Side-chain substitutions in a minibinder designed against a cyanobacterial AAA family ATPase

A binder for this site has to satisfy exposed strand backbone, cover hydrophobic side chains and accommodate the charged groups scattered among them. The target is an AAA family ATPase from Cyanophyceae, and the binder is a helical protein of 93 residues. All structures and binding effects are computed predictions, not measurements.

Target sequence: MFQKATKTQSKLRLALSGPSGSGKTYSALAIAQHLGKTIALLDTEHGSASKYADRFDFDVCNLDDFHPSNYIKLIKAASSAEYDVIIIDSLSHAWFWELDQTSKAANSFMAWGNVRPLERALVDAMLGSPSHVIATMRTKTEWVIEENAKGKAAPRKIGTAPIQASNIEYEFDLAGELDLNHILTISKSRCPDLSNTTHHHPSKELADRLINWLTDGSPAPESAQSKCDRVKAAREEAGVDTESVRILIKNQFGRTSPKQLTSEQCDQIIELISQR

Starting binder sequence: GLDDVRRAFSGLDPEEESMSRLFDFIQESKAAGESAEDVIATLFRVFRESGVSPEQQDLFLSLADILPPVFGPDVLALHGLSIDENSEYFPSD

The predicted pose of the binder on its target:
């Protein structure tokens, strides 16, 4: 059944790209410290983020095996530990691993068939995290082949692009590129007010605008697991067996499980349990 | 020629000129009947022999934009531009 869409509160998905020396790691930490209290950083850059430990409060895990499952494992671990912000520094190493797998295969077409699901799963892990997620990416110069003034086909510089699978920026709420002067230019934004804006040494001001945008809405719908956990906790507190609760749910709402109830209906069941 | 590829990765020329040398090499190699595999192997070898700088890394990664117009859209998927992720070729910020 289709329902009218409403804005809900959500967590940030931010992509920061830039050349070496543009301050990607520093900018990720500077923004993250204003998004939440606890920060987990996945460091694929040979422990380079640890040099900022005297300026920022964060926990680090060094990642030396870039198989996408290792990224996913660490993202899920940080999410389960309830970190407010997860920084992935850098996502580009997973892409290089994927390219390396296809370059070594006897049939690169079949190798891509094995790799694409892993890339998709990594993206899904980032987007599905209950934490804010900031990913850094390396960039390269972008070229096209066009006819020059002499009528000859030749490369022409058209800009810069992240080193990642094409269209990765569409997966994030906000994507921006840092230059060597530490100016962040927003190239993609789901927040219209931030599109094409520039931010010198991005930190608190940008983070505050993002938080205002992300929290201007209804709380996210309660998960099936949260509904089940709340009813179980109330049942255990009241000393009521599971069959009694199942009957109560059936009698009140014609359902068999808390996951089939709304949050409000779960509240009503919990209240009835507590009265016993 | 090979000398042109070495010149392109030397850092002595503006980036547009270096990319033009690489594109010309790719076109000449295909016209001479060389496979995409052999061309990519030559480009990778010369890159590995060059000094490692952000400009040289940028040029090498930009081959992803100039190989497909010559060898077709599947060339990167077939052979990928693979570089050891733990090497000095990809310095961090």
């Amino acid at each position: 059944m289709f329902q009218k869409a409403t804005k809900t509160q959500s967590k940030l998905r931010l992509a920061l790209s830039g050349p070496s020396g543009s301050g990607k790691t520093y900018s990720a930490l500077a923004i993250a410290q204003h998004l939440g209290k606890t920060i987990a950083l996945l460091d694929t850059e040979h422990g380079s983020a640890s040099k900022y430990a005297d300026r920022f409060d964060f926990d680090v895990c060094n990642l030396d095996d870039f198989h996408p499952s290792n990224y996913i494992k660490l993202i899920k671990a940080a999410s389960s530990a309830e970190y407010d912000v997860i920084i992935i520094d850098s996502l580009s190493h997973a892409w290089f691993w994927e390219l390396d797998q296809t370059s070594k295969a006897a049939n690169s077409f079949m190798a891509w068939g094995n790799v694409r699901p892993l890339e998709r799963a990594l993206v899904d892990a980032m987007l599905g995290s209950p934490s804010h997620v900031i990913a850094t990416m390396r960039t390269k110069t972008e070229w096209v082949i066009e006819e020059n003034a002499k009528g000859k086909a030749a490369p022409r510089k058209i800009g810069t692009a992240p080193i990642q699978a094409s269209n990765i920026e569409y997966e994030f709420d906000l994507a921006g590129e840092l230059d060597l002067n530490h100016i962040l230019t927003i190239s993609k934004s789901r927040c219209p007010d931030l599109s094409n804006t520039t931010h010198h040494h991005p930190s608190k001001e940008l983070a505050d605008r993002l938080i205002n945008w992300l929290t201007d809405g209804s709380p996210a719908p309660e998960s099936a697991q949260s509904k089940c956990d709340r009813v179980k906790a109330a049942r255990e507190e009241a000393g009521v067996d599971t069959e009694s609760v199942r009957i109560l749910i059936k009698n009140q709402f014609g359902r068999t499980s808390p996951k089939q109830l709304t949050s409000e209906q779960c509240d009503q069941i919990i209240e009835l349990i507590s009265q016993r | 020629g090979l000398d042109d590829v070495r010149r392109a990765f030397s850092g002595l020329d503006p980036e547009e000129e270096s990319m033009s040398r690489l594109f010309d090499f790719i076109q000449e190699s295909k016209a001479a009947g060389e496979s995409a595999e052999d061309v990519i192997a030559t480009l990778f070898r010369v890159f590995r022999e060059s000094g490692v700088s952000p400009e040289q890394q940028d040029l090498f990664l930009s081959l992803a934009d100039i190989l497909p117009p010559v060898f077709g859209p599947d060339v990167l998927a077939l052979h990928g531009l693979s570089i050891d992720e733990n090497s000095e070729y990809f310095p961090s910020d």

In the starting model, binder helix 2 lays M19 and F23 across a patch formed by target W143, I145 and P155. Binder helix 4 hydrogen-bonds to the target backbone at T141 and W143, and binder helix 5 reaches target S108. Mutations always refer to the binder. Each candidate is compared with the parent sequence, the best design up to that point.

Candidate 1 combines D65F, A77E and S92Q and is predicted to bind worse. Binder D65 in helix 4 forms a salt bridge with target K140 and a hydrogen bond to the backbone of target W143, neither of which a phenyl ring can make. The other two positions have little or no contact, so D65F is the likeliest cause, although the candidate cannot be placed reliably on the target.

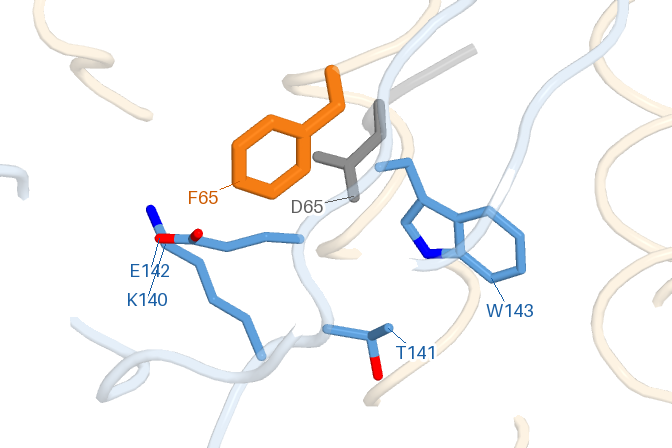
D65F beside target K140, T141, E142 and W143, with the old side chain in gray, the new one in orange and target residues in blue. These views use one predicted model apiece and draw its polar contacts as dashes; the text counts only contacts that most of the models share.

Candidate 2, with D65S and P69M, gives a predicted loss. Serine lacks the charge that pairs with target K140, and methionine replaces a helix 4 proline that rests against target I145. Again no dependable bound structure emerges, and either mutation could be responsible.

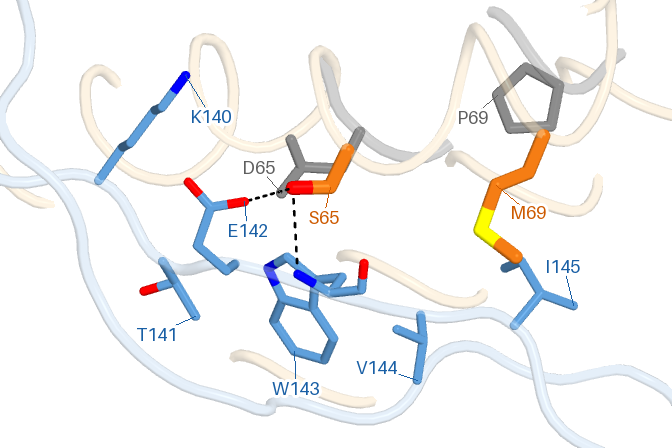
D65S and P69M beside target residues K140 through I145.

Candidate 3 carries only L81R and is expected to be a much stronger binder. The helix 5 leucine only grazes target L99, whereas arginine lies against target D100 and S103 and forms a salt bridge with D100. A long cationic side chain appears to suit this polar, acidic stretch of helix. The binder also shifts, gaining hydrogen bonds from its E16 to the backbone of target K157 and from its Q57 to target R138. L81R enters the parent sequence.

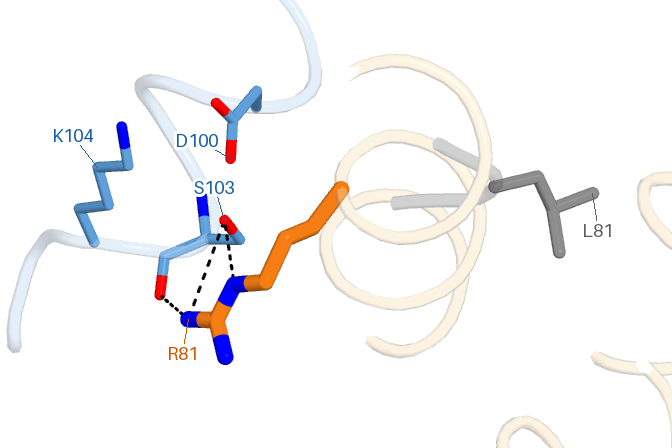
L81R with target D100, S103 and K104, the old binder superimposed on the new pose.

Candidate 4 introduces I66Y, A77E and P91Y, and the result is a predicted loss. In helix 4, tyrosine keeps the isoleucine's contact with target I145 but not with P155, and binder L61 loses its packing against target F96 and R138. New hydrogen bonds, from binder E77 to target S108 and W112 and from the binder Y91 backbone to target S20, apparently do not compensate.

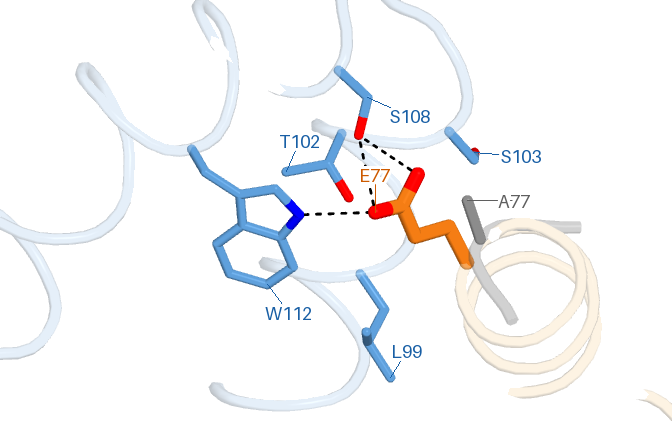
A77E among target L99, T102, S103, S108 and W112.

Candidate 5, the single mutation A77G, is predicted to bind far worse. The helix 5 alanine sits against target T102 and S103, while glycine makes no lasting contact and the binder adopts a different orientation. Losing the methyl group probably removes useful packing and may also loosen the helix in this sequence.

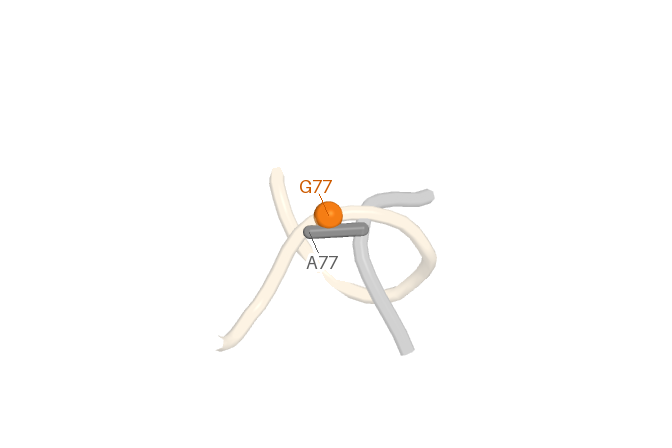
A77G with the old binder superimposed on the new pose and no target residue near enough to draw.

With I83A and D93S, candidate 6 is expected to be a weaker binder. Alanine in helix 5 scarcely reaches target F96, which isoleucine covers. The binder's terminal aspartate pairs with target K24 and hydrogen-bonds to the backbone of target G23, K24 and T25, a setting well suited to an anion. Serine bonds instead to target S20, G21 and K51. Both the lost packing and the lost charge may contribute.

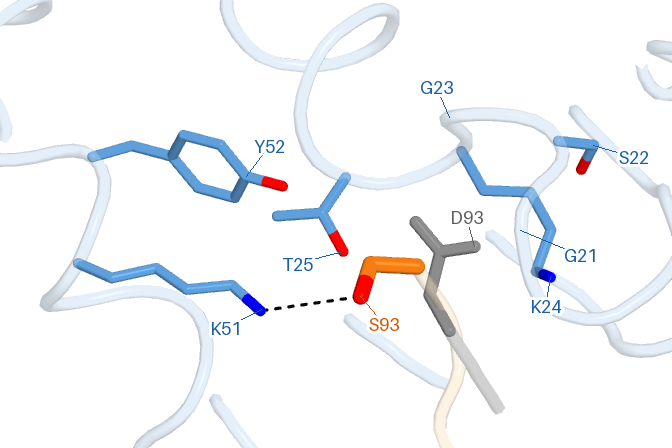
D93S near target G21 through T25, K51 and Y52.

Candidate 7 brings together D74G, I83V and F90L, for a large predicted loss. Glycine gives up a hydrogen bond from helix 5 to target S108 and may destabilize that helix. Valine still meets target F96, and binder loop position 90 makes only marginal contact with either side chain. The hydrogen bonds from binder E16 and Q57 that arrived with L81R also disappear, so the change extends beyond the mutated sites.

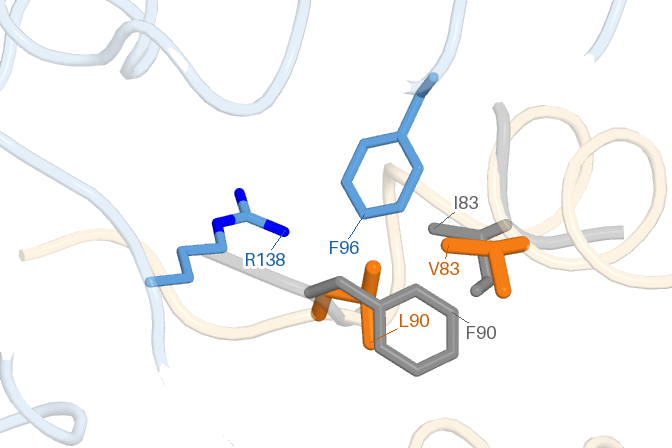
F90L and I83V with target F96 and R138.

Candidate 8 pairs E15P with A77G and is predicted to bind much worse. Proline removes a salt bridge between helix 2 and target K157, glycine again loses target T102 and S103, and the binder sits differently. Since A77G alone gives a large predicted loss, the cost of the proline is unclear.

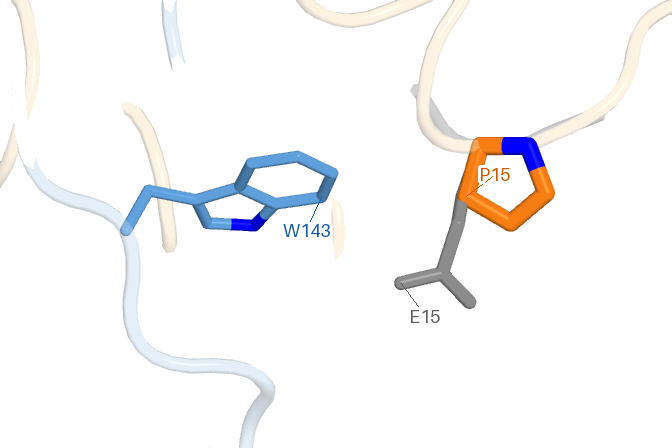
E15P beside target W143, the old binder superimposed on the new pose.

Candidate 9, carrying F23Y, D58S and S92D, is expected to be a far weaker binder. Tyrosine loses contact with target A153, and serine fails to keep the hydrogen bonds from binder D58 to target T141. In the binder's terminal loop, S92 hydrogen-bonds to target E45, whereas aspartate places a second negative charge next to that acid. Each change is plausibly unfavorable.

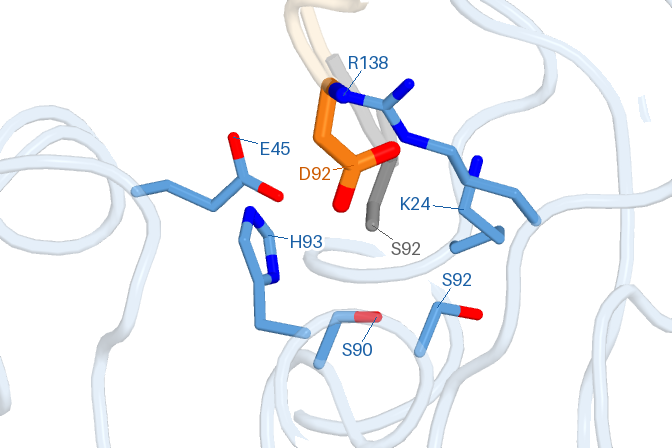
Binder S92D among target K24, E45, S90, S92, H93 and R138.

In candidate 10, S20L, Q57K and D74E produce a predicted loss. Leucine adds packing between helix 2 and target A154 and P155. However, lysine in helix 4 abandons the glutamine's hydrogen bond to target R138, perhaps through repulsion between like charges, and glutamate in helix 5 trades a hydrogen bond with target S108 for contact with target S103. Any benefit from the leucine seems to be outweighed.

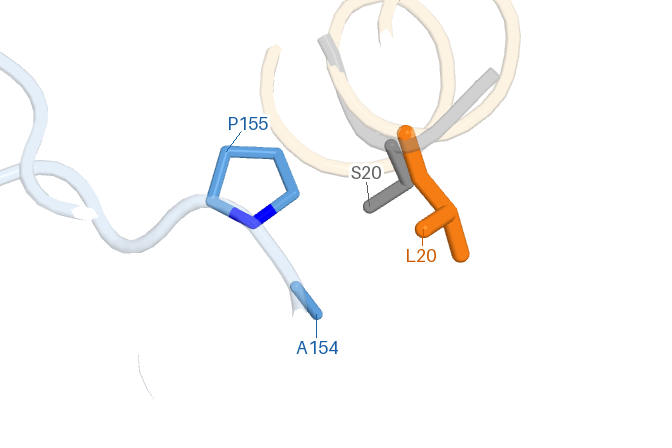
S20L next to target A154 and P155.

Candidate 11 has the single mutation F23E and is predicted to bind far worse. The helix 2 phenylalanine covers target I145, A153 and P155, and with glutamate no credible binding mode is found. This nonpolar patch probably offers a carboxylate nothing in return for the water it must shed.

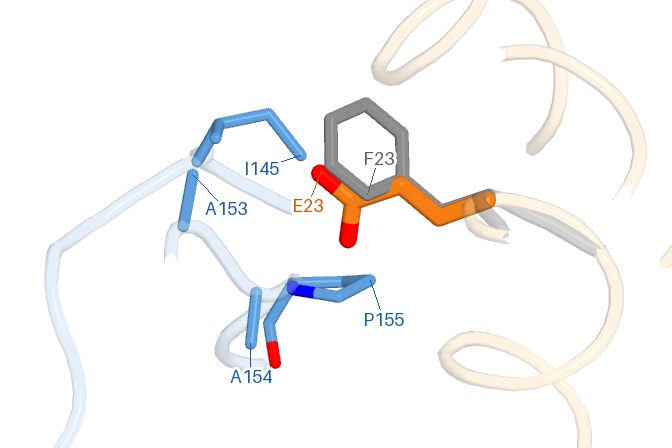
F23E with target I145, A153, A154 and P155, the variant superimposed on the earlier design's pose.

Candidate 12 pairs A77G with G80A and is predicted to bind better. Binder G80 only brushes the target, but alanine there packs against target F96 and L99, while the backbone of binder G77 hydrogen-bonds to target S103. This candidate differs from candidate 5 only by G80A, so that methyl group turns a large predicted loss into a gain, possibly by anchoring and stiffening helix 5 one turn farther along. Whether A77G itself helps is unresolved, because G80A is not examined alone. Both mutations join L81R in the parent sequence.

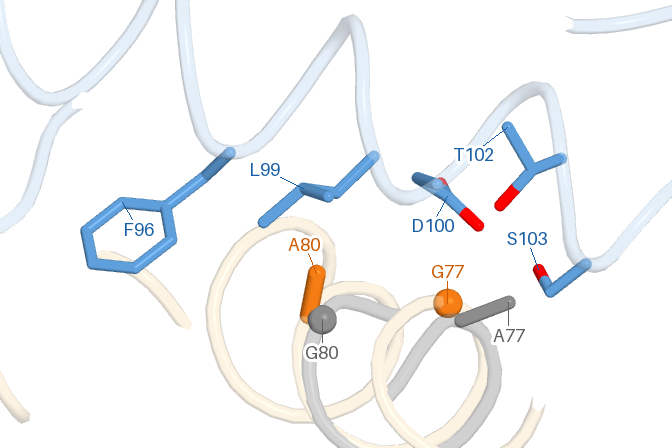
A77G and G80A facing target F96, L99, D100, T102 and S103.

For candidate 13, I83G alone gives a large predicted loss. Contact between this position and target F96 vanishes, and the binder takes up another pose. The isoleucine probably holds helix 5 against the aromatic ring, and the flexibility of glycine may add to the penalty.

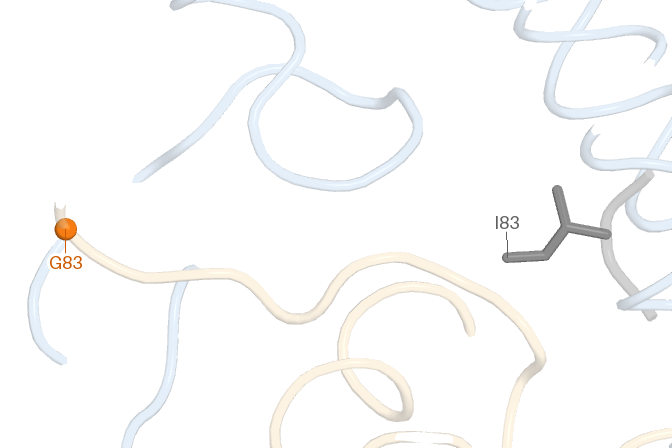
I83G with the old binder superimposed on the new pose and no target residue within drawing range.

Candidate 14 contains E15R, M19L and L78V and is predicted to bind about as well as the parent sequence. Arginine exchanges the salt bridge with target K157 for a hydrogen bond to target T141, leucine preserves the packing on target W143 and P155, and valine largely withdraws from target S103. These positions may be tolerant, or small gains and losses may cancel. The mutations are not carried forward.

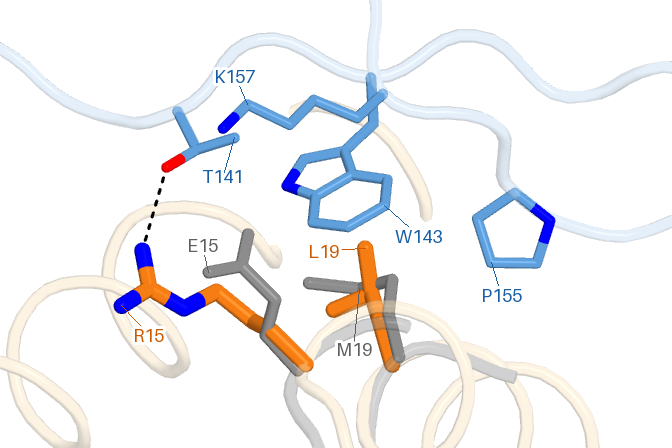
E15R and M19L with target T141, W143, P155 and K157.

Candidate 15, with Q57E, S62A and I83P, is expected to be a much weaker binder. Glutamate gains a salt bridge with target R138, but alanine cannot keep the serine's hydrogen bond to the backbone of target T141. Proline loses target F96 and may distort helix 5. Consistent with that, the pose shifts and binder A80 comes away from target F96 and L99.

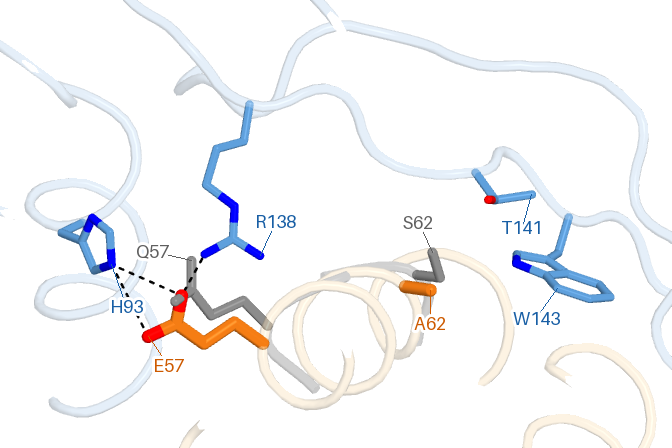
Q57E and S62A with target H93, R138, T141 and W143, the old binder superimposed on the new pose.

Candidate 16 introduces F23W, D84L and S87F, and the result is a predicted gain. Tryptophan keeps the packing on target I145, A153 and P155 and adds a hydrogen bond to the A153 backbone, something its indole NH allows and a phenyl ring does not. In helix 5, leucine removes a negative charge near target D100 and contacts target F66 as well as F96, while phenylalanine settles against target H46. All three changes are chemically reasonable, but their contributions cannot be separated. All are retained.

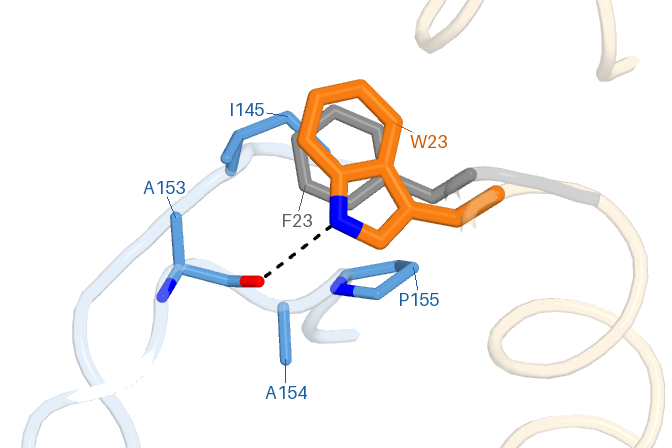
F23W against target I145, A153, A154 and P155.

Candidate 16 is the best design overall and is predicted to bind far better than the starting sequence. It carries F23W, A77G, G80A, L81R, D84L and S87F.

Final binder sequence: GLDDVRRAFSGLDPEEESMSRLWDFIQESKAAGESAEDVIATLFRVFRESGVSPEQQDLFLSLADILPPVFGPDVLGLHARSILENFEYFPSD

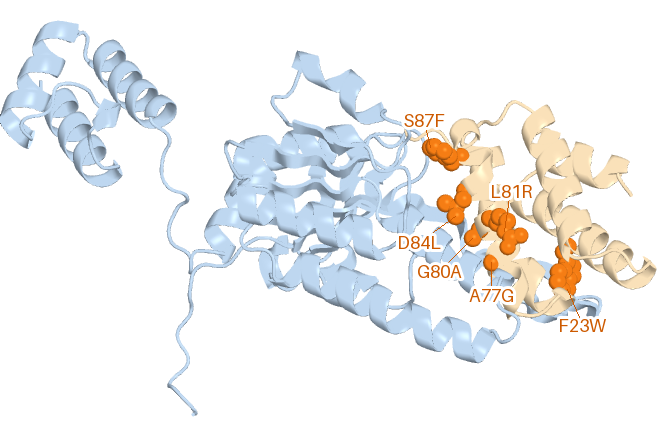
The whole final complex, with the target in pale blue, the binder in pale orange and side chains that differ from the start as orange spheres.

The predictions favor a binder that holds both the target's strands and its helical surface around F96. On the strand side, they favor an aromatic residue at binder position 23, tryptophan in the best design, supported by nonpolar side chains at 19 and 66. Binder D58, S62 and D65 supply short polar groups to the target backbone, and D65 also pairs with target K140. Every candidate that replaces one of these three is predicted to bind worse, though always in the company of other mutations.

On the helical side, the predictions favor arginine at binder position 81 opposite target D100, alanine at 80, isoleucine at 83 and, on the evidence of one combined candidate, hydrophobic residues at 84 and 87. They argue most directly against an acid at binder position 23, glycine at 83, and glycine at both 77 and 80. Less directly, they disfavor acids facing target E45 or D100, proline within helix 5, and new polar contacts obtained at the expense of existing packing.